# Reading an antibody interface with a DUF7718 protein

The starting design is an antibody Fv set against a bacterial DUF7718 domain-containing protein.

Target: MRTVEFRRLLDDENALRVRFGLESGQVVEFVVQLECIFENRWVAVIRYDTAHGFAHCDRLHPYEPTLKTRIETRNYNEALTVALNDLGTHWQDYRNRYERWLNQR

Starting design: VH: QVHLVQSGSELKKPGASVKVSCKASGYDLTFTKMKWVRQAPGQGLEWMGWIGFANGKPAYAQGFTGRFVFSLDTSVDTAFLEISSLKTEDTGIYYCATHQQIEIENPSGNLKVSEVWGRGTLVTVSS VL: QSVLTQPPSASGTPGQSVNISCSGSSSNIRKRAVYWYQQLPGTAPKLLIYRNSNRPSGVPDRFSGSKSDTSASLAISGLRSEDEADYYCATLDHSKNQRLFGGGTKLTVL

A model of the two together, with the target as the first chain:
């Protein structure tokens, strides 16, 4: 398995963390995580991964348990593409939602 | 490298409209945002807001929620600022800016921030 | 609306050090990251310091940023004639997705 891992800056205080494993050109595992600066530290806000043998999205919350949602795709290549596109497109909405939750208490 | 090329100077009368363009070139802008900053003559910098390239969704700073419209044409990687019902106090230089996309193959390394600015577009509004 | 206050001017001689202050409040500088911009005469602003004390690539280490409670400072050591510019502090208001700029400081190198 060949592993690719990197971070990509979305703006001054927001970034994606990406890791995926390849075998014969096929994605066999991945993590795509939105990380945002709150009070001068990086905080995970939302994550797509394959940690339990299927693709899922973890909605992270500062005070509530993680909500896990299954991602239905044909394969992990497609699931990885969905994850990158979702977080790359909507990261500001996800950051703002998490920030509103932080400020609720 | 990312380059931002802004449209040329504009001379307008009060009540007219103006549309300033900011063309980005150099690399993938899919997940970036275009920021807009105003500078009146002899004055400091004033944040106007931004528009995201991925979804075309604008965010306006307080004081810029009326006559100011951000838009995109993603087919040519160009952001626009339109100002309607121009007033003499709209006179100034209008800058676009974006951060440079940076990937770090070692995820334990620090992410460095870099910004790219256009040269500015002078808009003059006079009777 | 909060205000970031900078002295309108500062001066120094080549080789000296100068500090440019940015005074804010508990609603901005104390809880939000501080950014510094340099604007050379007739040019666009350039990001000089991000997130309190970090330098973008290409910014020399004689520029340094710091903050304490509700104030921030830009230090320029080994002052050079090309440092003559306007300097702006800024904070990012994360709840409103907007950036608040200070009024600017004109640095003269004598």
């Amino acid at each position: 398995m060949r592993t690719v891992e990197f971070r990509r800056l979305l703006d001054d205080e927001n970034a994606l963390r990406v890791r995926f494993g390849l075998e014969s050109g096929q994605v066999v595992e991945f993590v795509v995580q939105l990380e945002c600066i709150f009070e001068n530290r990086w905080v995970a806000v939302i994550r797509y991964d394959t940690a339990h043998g299927f693709a899922h999205c973890d909605r992270l919350h500062p005070y509530e348990p993680t909500l896990k949602t299954r991602i239905e795709t044909r394969n992990y290549n497609e699931a990885l593409t969905v994850a990158l596109n979702d977080l790359g497109t909507h990261w500001q909405d996800y950051r703002n939602r998490y920030e509103r939750w932080l400020n609720q208490r | 490298q990312v380059h931002l090329v802004q449209s040329g100077s504009e001379l307008k009368k009060p009540g007219a409209s103006v549309k300033v363009s900011c063309k980005a070139s150099g690399y993938d802008l899919t997940f970036t945002k275009m920021k807009w900053v105003r500078q009146a003559p002899g004055q400091g910098l004033e944040w106007m807001g931004w528009i995201g390239f991925a979804n075309g969704k604008p965010a306006y700073a307080q004081g810029f929620t009326g006559r100011f419209v951000f838009s995109l044409d993603t087919s040519v990687d160009t952001a626009f600022l339109e100002i309607s019902s121009l007033k003499t106090e709209d006179t100034g230089i209008y800058y676009c800016a974006t951060h440079q996309q940076i990937e770090i193959e070692n995820p334990s390394g620090n992410l460095k921030v870099s910004e790219v600015w256009g040269r500015g577009t002078l808009v003059t509004v006079s009777s | 609306q909060s205000v970031l206050t900078q002295p309108p001017s500062a001066s120094g001689t080549p080789g000296q050090s100068v500090n440019i202050s940015c005074s804010g409040s508990s609603s901005n500088i104390r809880k939000r990251a501080v950014y510094w911009y340099q604007q050379l005469p007739g040019t666009a602003p350039k990001l000089l310091i991000y997130r309190n004390s970090n330098r973008p690539s290409g910014v020399p280490d004689r520029f340094s940023g710091s903050k304490s409670d509700t104030s921030a400072s830009l230090a320029i050591s080994g002052l050079r004639s090309e440092d003559e510019a306007d300097y702006y502090c800024a904070t990012l208001d994360h709840s409103k997705n907007q950036r608040l700029f200070g009024g600017g400081t004109k640095l003269t190198v004598l």

Binder residues carry H: for the heavy chain or L: for the light chain, numbered sequentially along each; residues without a prefix are the target's. All structures and binding outcomes here come from computation, not experiment.

CDR-H3 runs along a target strand, where the backbones of H:I102 and H:I104 pair with L9 and R7. The acidic stretch that follows meets a cluster of charges: H:K33 forms a salt bridge with D11, while H:K35 and L:R99 engage D12. The light chain also covers E13 and I37, and H:F31, H:W50 and L:H94 lean against the helical surface from G88 to R95. Each step is compared with the baseline, the best design so far.

## Step 1: H:Q101T/H:P107L/L:R51Y

Problem: What happens when two CDR-H3 residues and a CDR-L2 arginine change together?

Solution: H:Q101T/H:P107L/L:R51Y is predicted to bind far more weakly. Originally, H:Q101 hydrogen-bonds to R8, H:P107 contacts E5, R7 and R17, and L:R51 lies against E13 and I37. The mutant cannot be placed reliably, so its contacts offer no explanation. The baseline stays.

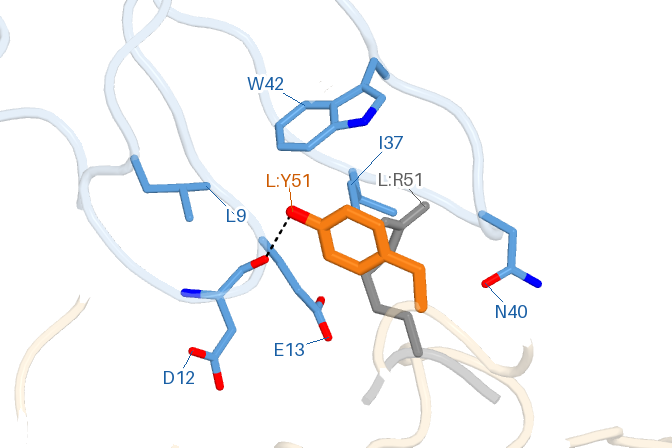
L:R51Y near target D12, E13, I37 and W42, with the old side chain gray, the new one orange and target residues blue. Dashes in these pictures mark polar contacts in a single prediction; the text goes by what most predictions agree on, which may be fewer bonds.

## Step 2: H:I102G/L:R51K/L:S95T

Problem: How does a glycine in CDR-H3 fare alongside two conservative swaps?

Solution: H:I102G/L:R51K/L:S95T is expected to hurt greatly and is dropped. Beforehand, H:I102 pairs with L9, L:R51 meets E13 and I37, and L:S95 grazes E99; afterwards, no dependable pose emerges. Glycine might loosen the paired strand, but no mutation can be singled out.

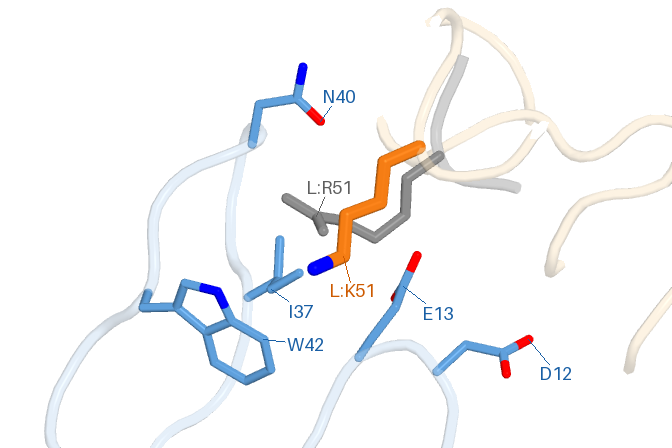
L:R51K with target D12, E13, I37, N40 and W42.

## Step 3: H:I102V

Problem: Does one methyl group matter at this CDR-H3 position?

Solution: H:I102V is expected to leave affinity about unchanged, so the baseline stays. The backbone hydrogen bond to L9 disappears and valine only brushes R7. Both side chains are β-branched and suit strands, which may explain the tolerance.

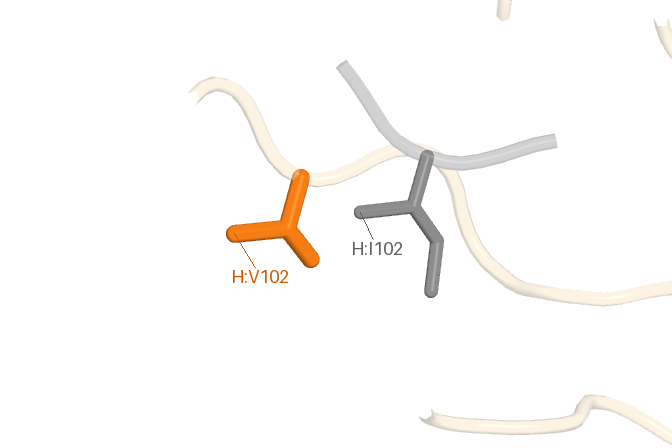
H:I102V, with no target residue close enough to draw.

## Step 4: L:A33L

Problem: What does a larger aliphatic side chain do in CDR-L1?

Solution: L:A33L is predicted to bind more tightly and becomes the baseline. Alanine scarcely reaches E13, whereas leucine nestles against E13, I37 and N40. Filling this space probably outweighs the heavy-chain contacts lost with T89, L9 and R8.

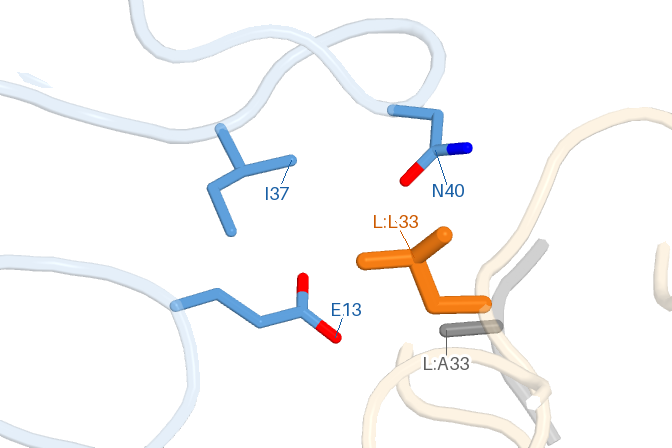
L:A33L with target E13, I37 and N40.

## Step 5: H:P107F

Problem: What follows from replacing the CDR-H3 proline with an aromatic ring?

Solution: H:P107F is computed to be roughly neutral and is not kept. Proline touches E5 and makes a backbone hydrogen bond to R17; phenylalanine rests against E5, R17 and R19 without that bond. H:G109 gains a hydrogen bond to R7 while H:E103 leaves F6, so the changes may cancel.

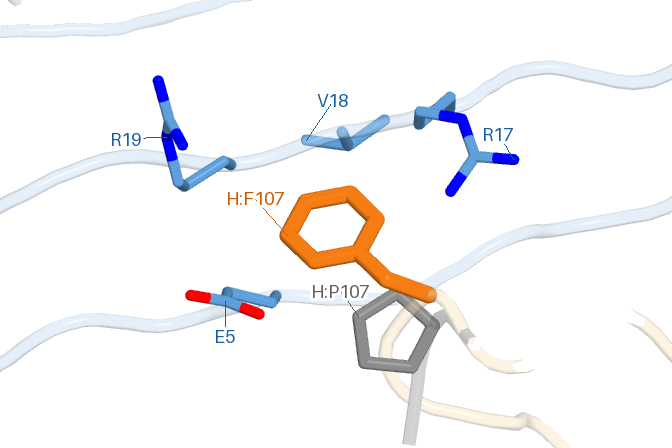
H:P107F with target E5, R17, V18 and R19.

## Step 6: H:L111V

Problem: How does a shorter side chain fare further along CDR-H3?

Solution: H:L111V is expected to reduce affinity, and leucine stays. Leucine spans R7, L9 and W42, while valine reaches only R7 and L9. H:V113 also loses D12. The extra length probably matters because it covers the tryptophan's nonpolar surface.

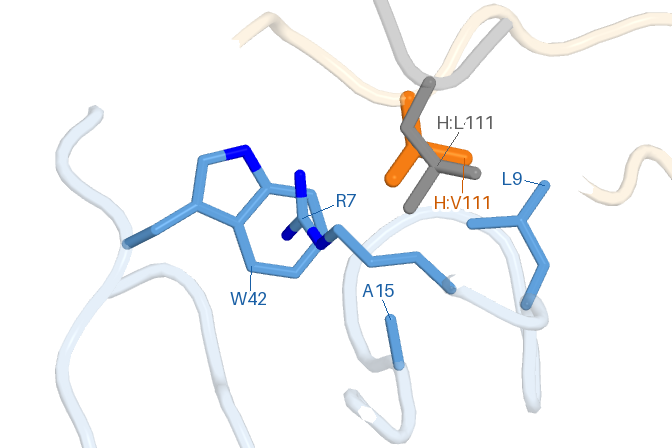
H:L111V with target R7, L9, A15 and W42.

## Step 7: L:S95E

Problem: What does a negative charge do in CDR-L3?

Solution: L:S95E is expected to make little difference and is set aside. Serine skims N96, whereas glutamate sits near the like-charged E99, and H:F31 gains contact with L10. Any repulsion appears mild, perhaps because water screens it.

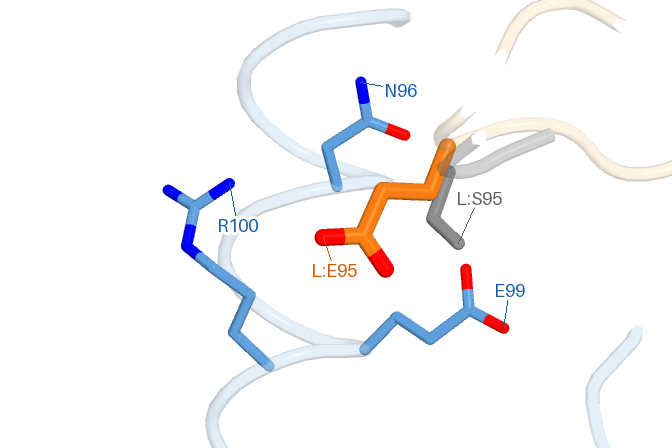
L:S95E with target N96, E99 and R100.

## Step 8: H:Q101E/H:V113M/L:L33W

Problem: How do an added acid and two larger side chains combine?

Solution: H:Q101E/H:V113M/L:L33W is expected to be a much weaker binder and is discarded. H:E101 makes a salt bridge with R8 in place of glutamine's contacts with R8 and L9. Methionine adds L9 to valine's D12 contact. Tryptophan extends leucine's footprint to D12 and W42 and hydrogen-bonds to N40.

However, H:K35 loses its salt bridge with D12, L:Y35 shifts from E13 to D12, and L:R32 gains E13 but approaches the like-charged R95. The added bulk may disturb this charged network, though individual effects remain unresolved.

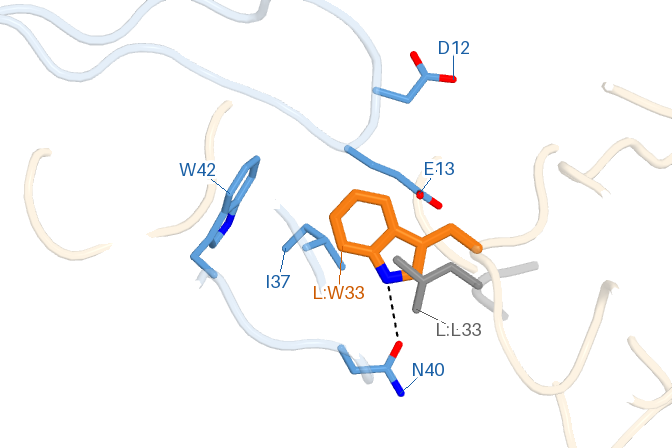
L:L33W with target D12, E13, I37, N40 and W42.

## Step 9: L:H94Y

Problem: What changes when tyrosine replaces the CDR-L3 histidine?

Solution: L:H94Y is expected to enhance affinity and is carried forward. Histidine hydrogen-bonds to E13 and touches R95. Tyrosine hydrogen-bonds to D11 and N14, fits against D11, E13, W91 and R95, and bonds to Q92 through its backbone. L:R32 also gains a salt bridge with E99. A larger ring tipped with a hydroxyl seems well suited to linking the acidic stretch with the helix.

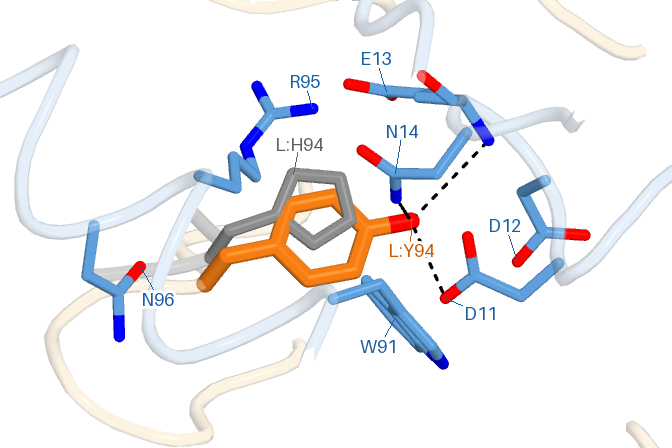
L:H94Y with target D11, E13, N14, W91 and R95.

## Step 10: H:E105W

Problem: What does tryptophan do in place of a CDR-H3 glutamate?

Solution: H:E105W is predicted to bind about as tightly as the baseline, which stands. Glutamate hardly meets E5 and F6, while tryptophan lies against V4 and F6. The contacts do not explain why this added packing earns nothing.

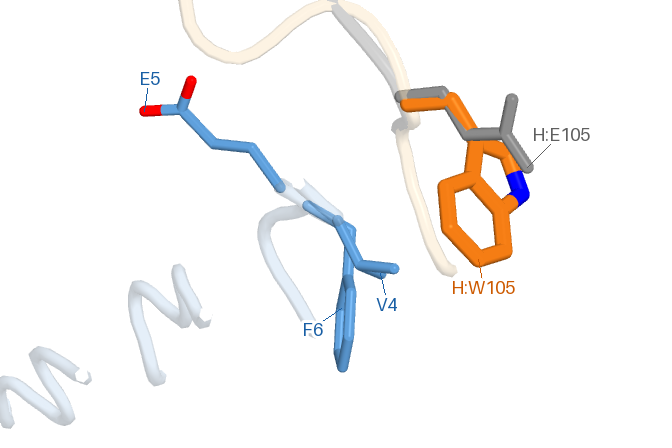
H:E105W with target V4, E5 and F6.

## Step 11: H:K33A/L:L33I/L:N52R

Problem: What happens when CDR-H1 loses a lysine, CDR-L1 takes a leucine isomer and CDR-L2 gains an arginine?

Solution: H:K33A/L:L33I/L:N52R is computed to be strongly unfavorable and is not adopted. The binder takes a different pose. H:K33 bridges to D11 and touches W91, whereas alanine meets D12. Light-chain position 33 moves from E13, I37 and N40 to F38, E39 and E99, and position 52 trades a faint contact with N40 for one with R105. Any of the mutations could drive the shift.

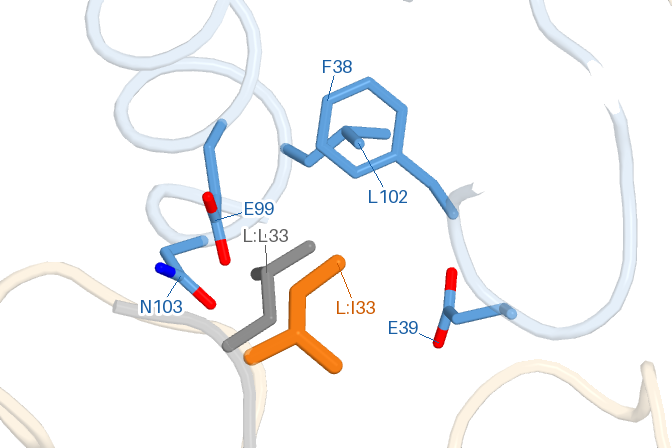
L:L33I, with the old binder laid onto the new pose, near target F38, E39 and E99.

## Step 12: L:Y94A

Problem: What happens when this CDR-L3 side chain is cut back to a methyl group?

Solution: L:Y94A is predicted to bind more weakly, so tyrosine remains. Only the backbone hydrogen bond to Q92 survives at this position, and L:R32 loses E99. L:S95 gains backbone bonds to Q92 and N96, and L:L92 shifts from D12 to E13, apparently without compensating. As with histidine, the comparison points to the value of tyrosine's ring and hydroxyl.

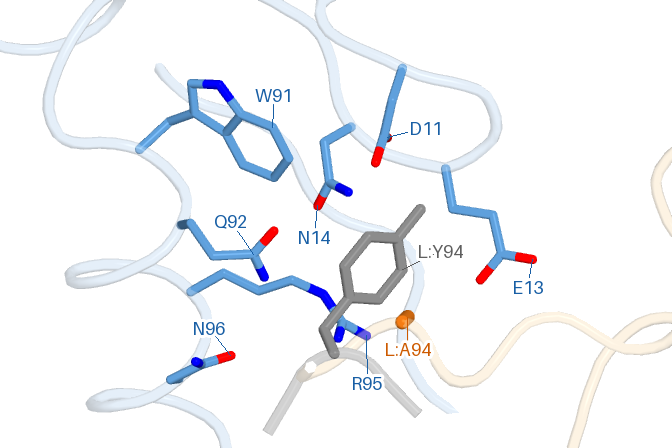
L:Y94A with target D11, E13, N14, W91 and R95.

## Step 13: H:K33R/H:E103I/H:E105Y

Problem: How does a lysine-to-arginine swap combine with replacing two CDR-H3 acids?

Solution: H:K33R/H:E103I/H:E105Y is expected to help and becomes the baseline. Arginine keeps the W91 contact but exchanges the D11 salt bridge for a hydrogen bond to Q92. Isoleucine retains glutamate's packing against F6 and R8 without its salt bridge, and tyrosine settles against F6, which glutamate only grazed. H:F31, H:A54 and H:H99 gain N85, T89 and L9, respectively. Better nonpolar coverage may contribute, but the credit belongs to the set.

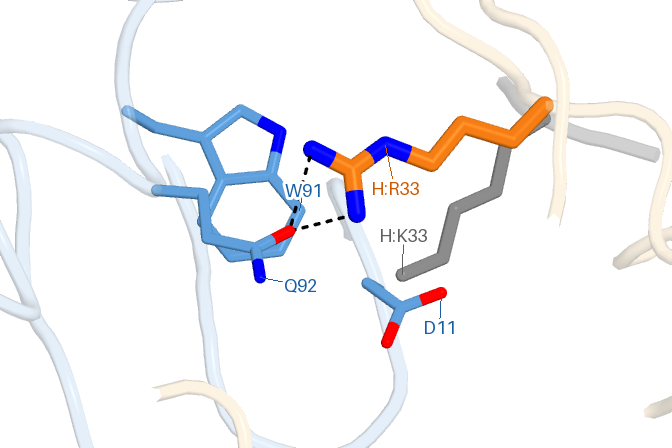
H:K33R with target D11, W91 and Q92.

## Step 14: H:T32Q

Problem: What does a longer polar side chain do in CDR-H1?

Solution: H:T32Q is computed to have essentially no effect and is left out. Neither residue makes lasting contact with the target, which probably explains the indifference. H:H99 gains L10 while losing D11 and its hydrogen bond to D12.

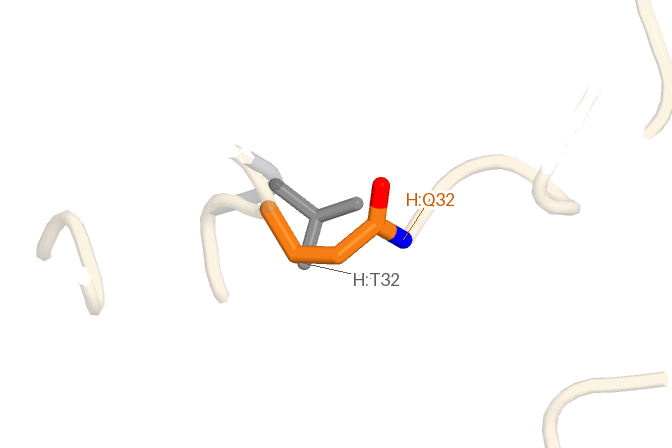
H:T32Q, with no target residue near enough to show.

## Step 15: H:A54S/H:H99L/H:I104T

Problem: What results from adding two hydroxyls and replacing a histidine with leucine?

Solution: H:A54S/H:H99L/H:I104T is expected to be neither a stronger nor a weaker binder, and the baseline holds. Serine adds a hydrogen bond to alanine's T89 contact. Leucine still touches L9 and D11 but lacks histidine's hydrogen bonds to D11 and D12. Threonine keeps the backbone pairing with R7 without isoleucine's packing, and H:I102 loses its packing against L9. Gains and losses may offset one another.

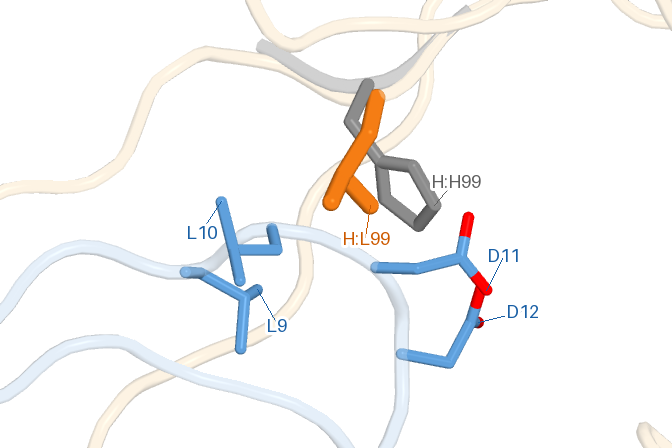
H:H99L with target L9, L10, D11 and D12.

## The resulting design

The best design, from step 13, carries H:K33R/H:E103I/H:E105Y/L:A33L/L:H94Y. It has a confidently modelled interface and is predicted to bind far more tightly than the start.

Final design: VH: QVHLVQSGSELKKPGASVKVSCKASGYDLTFTRMKWVRQAPGQGLEWMGWIGFANGKPAYAQGFTGRFVFSLDTSVDTAFLEISSLKTEDTGIYYCATHQQIIIYNPSGNLKVSEVWGRGTLVTVSS VL: QSVLTQPPSASGTPGQSVNISCSGSSSNIRKRLVYWYQQLPGTAPKLLIYRNSNRPSGVPDRFSGSKSDTSASLAISGLRSEDEADYYCATLDYSKNQRLFGGGTKLTVL

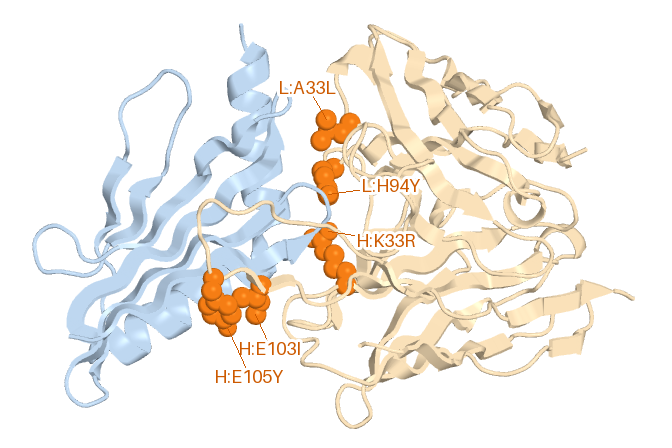
The whole complex, with the target pale blue, the binder pale orange and side chains that differ from the start as orange spheres.

## What this target wants

The predictions most clearly favor three side chains, each tested alone: tyrosine at L:94 between D11, N14 and the W91–R95 helix; leucine at L:33 against E13, I37 and N40; and leucine at H:111, long enough to reach W42.

The favored model also pairs the CDR-H3 backbone with R7 and L9, covers F6 with H:I103 and H:Y105, and places H:R33 by W91 and Q92, although these last three residues succeed only as a tested group. H:K35 and L:R99 supply positive charge around D11 and D12.

The predictions argue against shortening L:Y94 or H:L111. Combinations that alter L:R51 or replace L:L33 fare badly, though those positions are never isolated as the cause. Aromatic bulk added alone at H:105 or H:107 brings no computed gain, so extra contacts do not by themselves make a better design.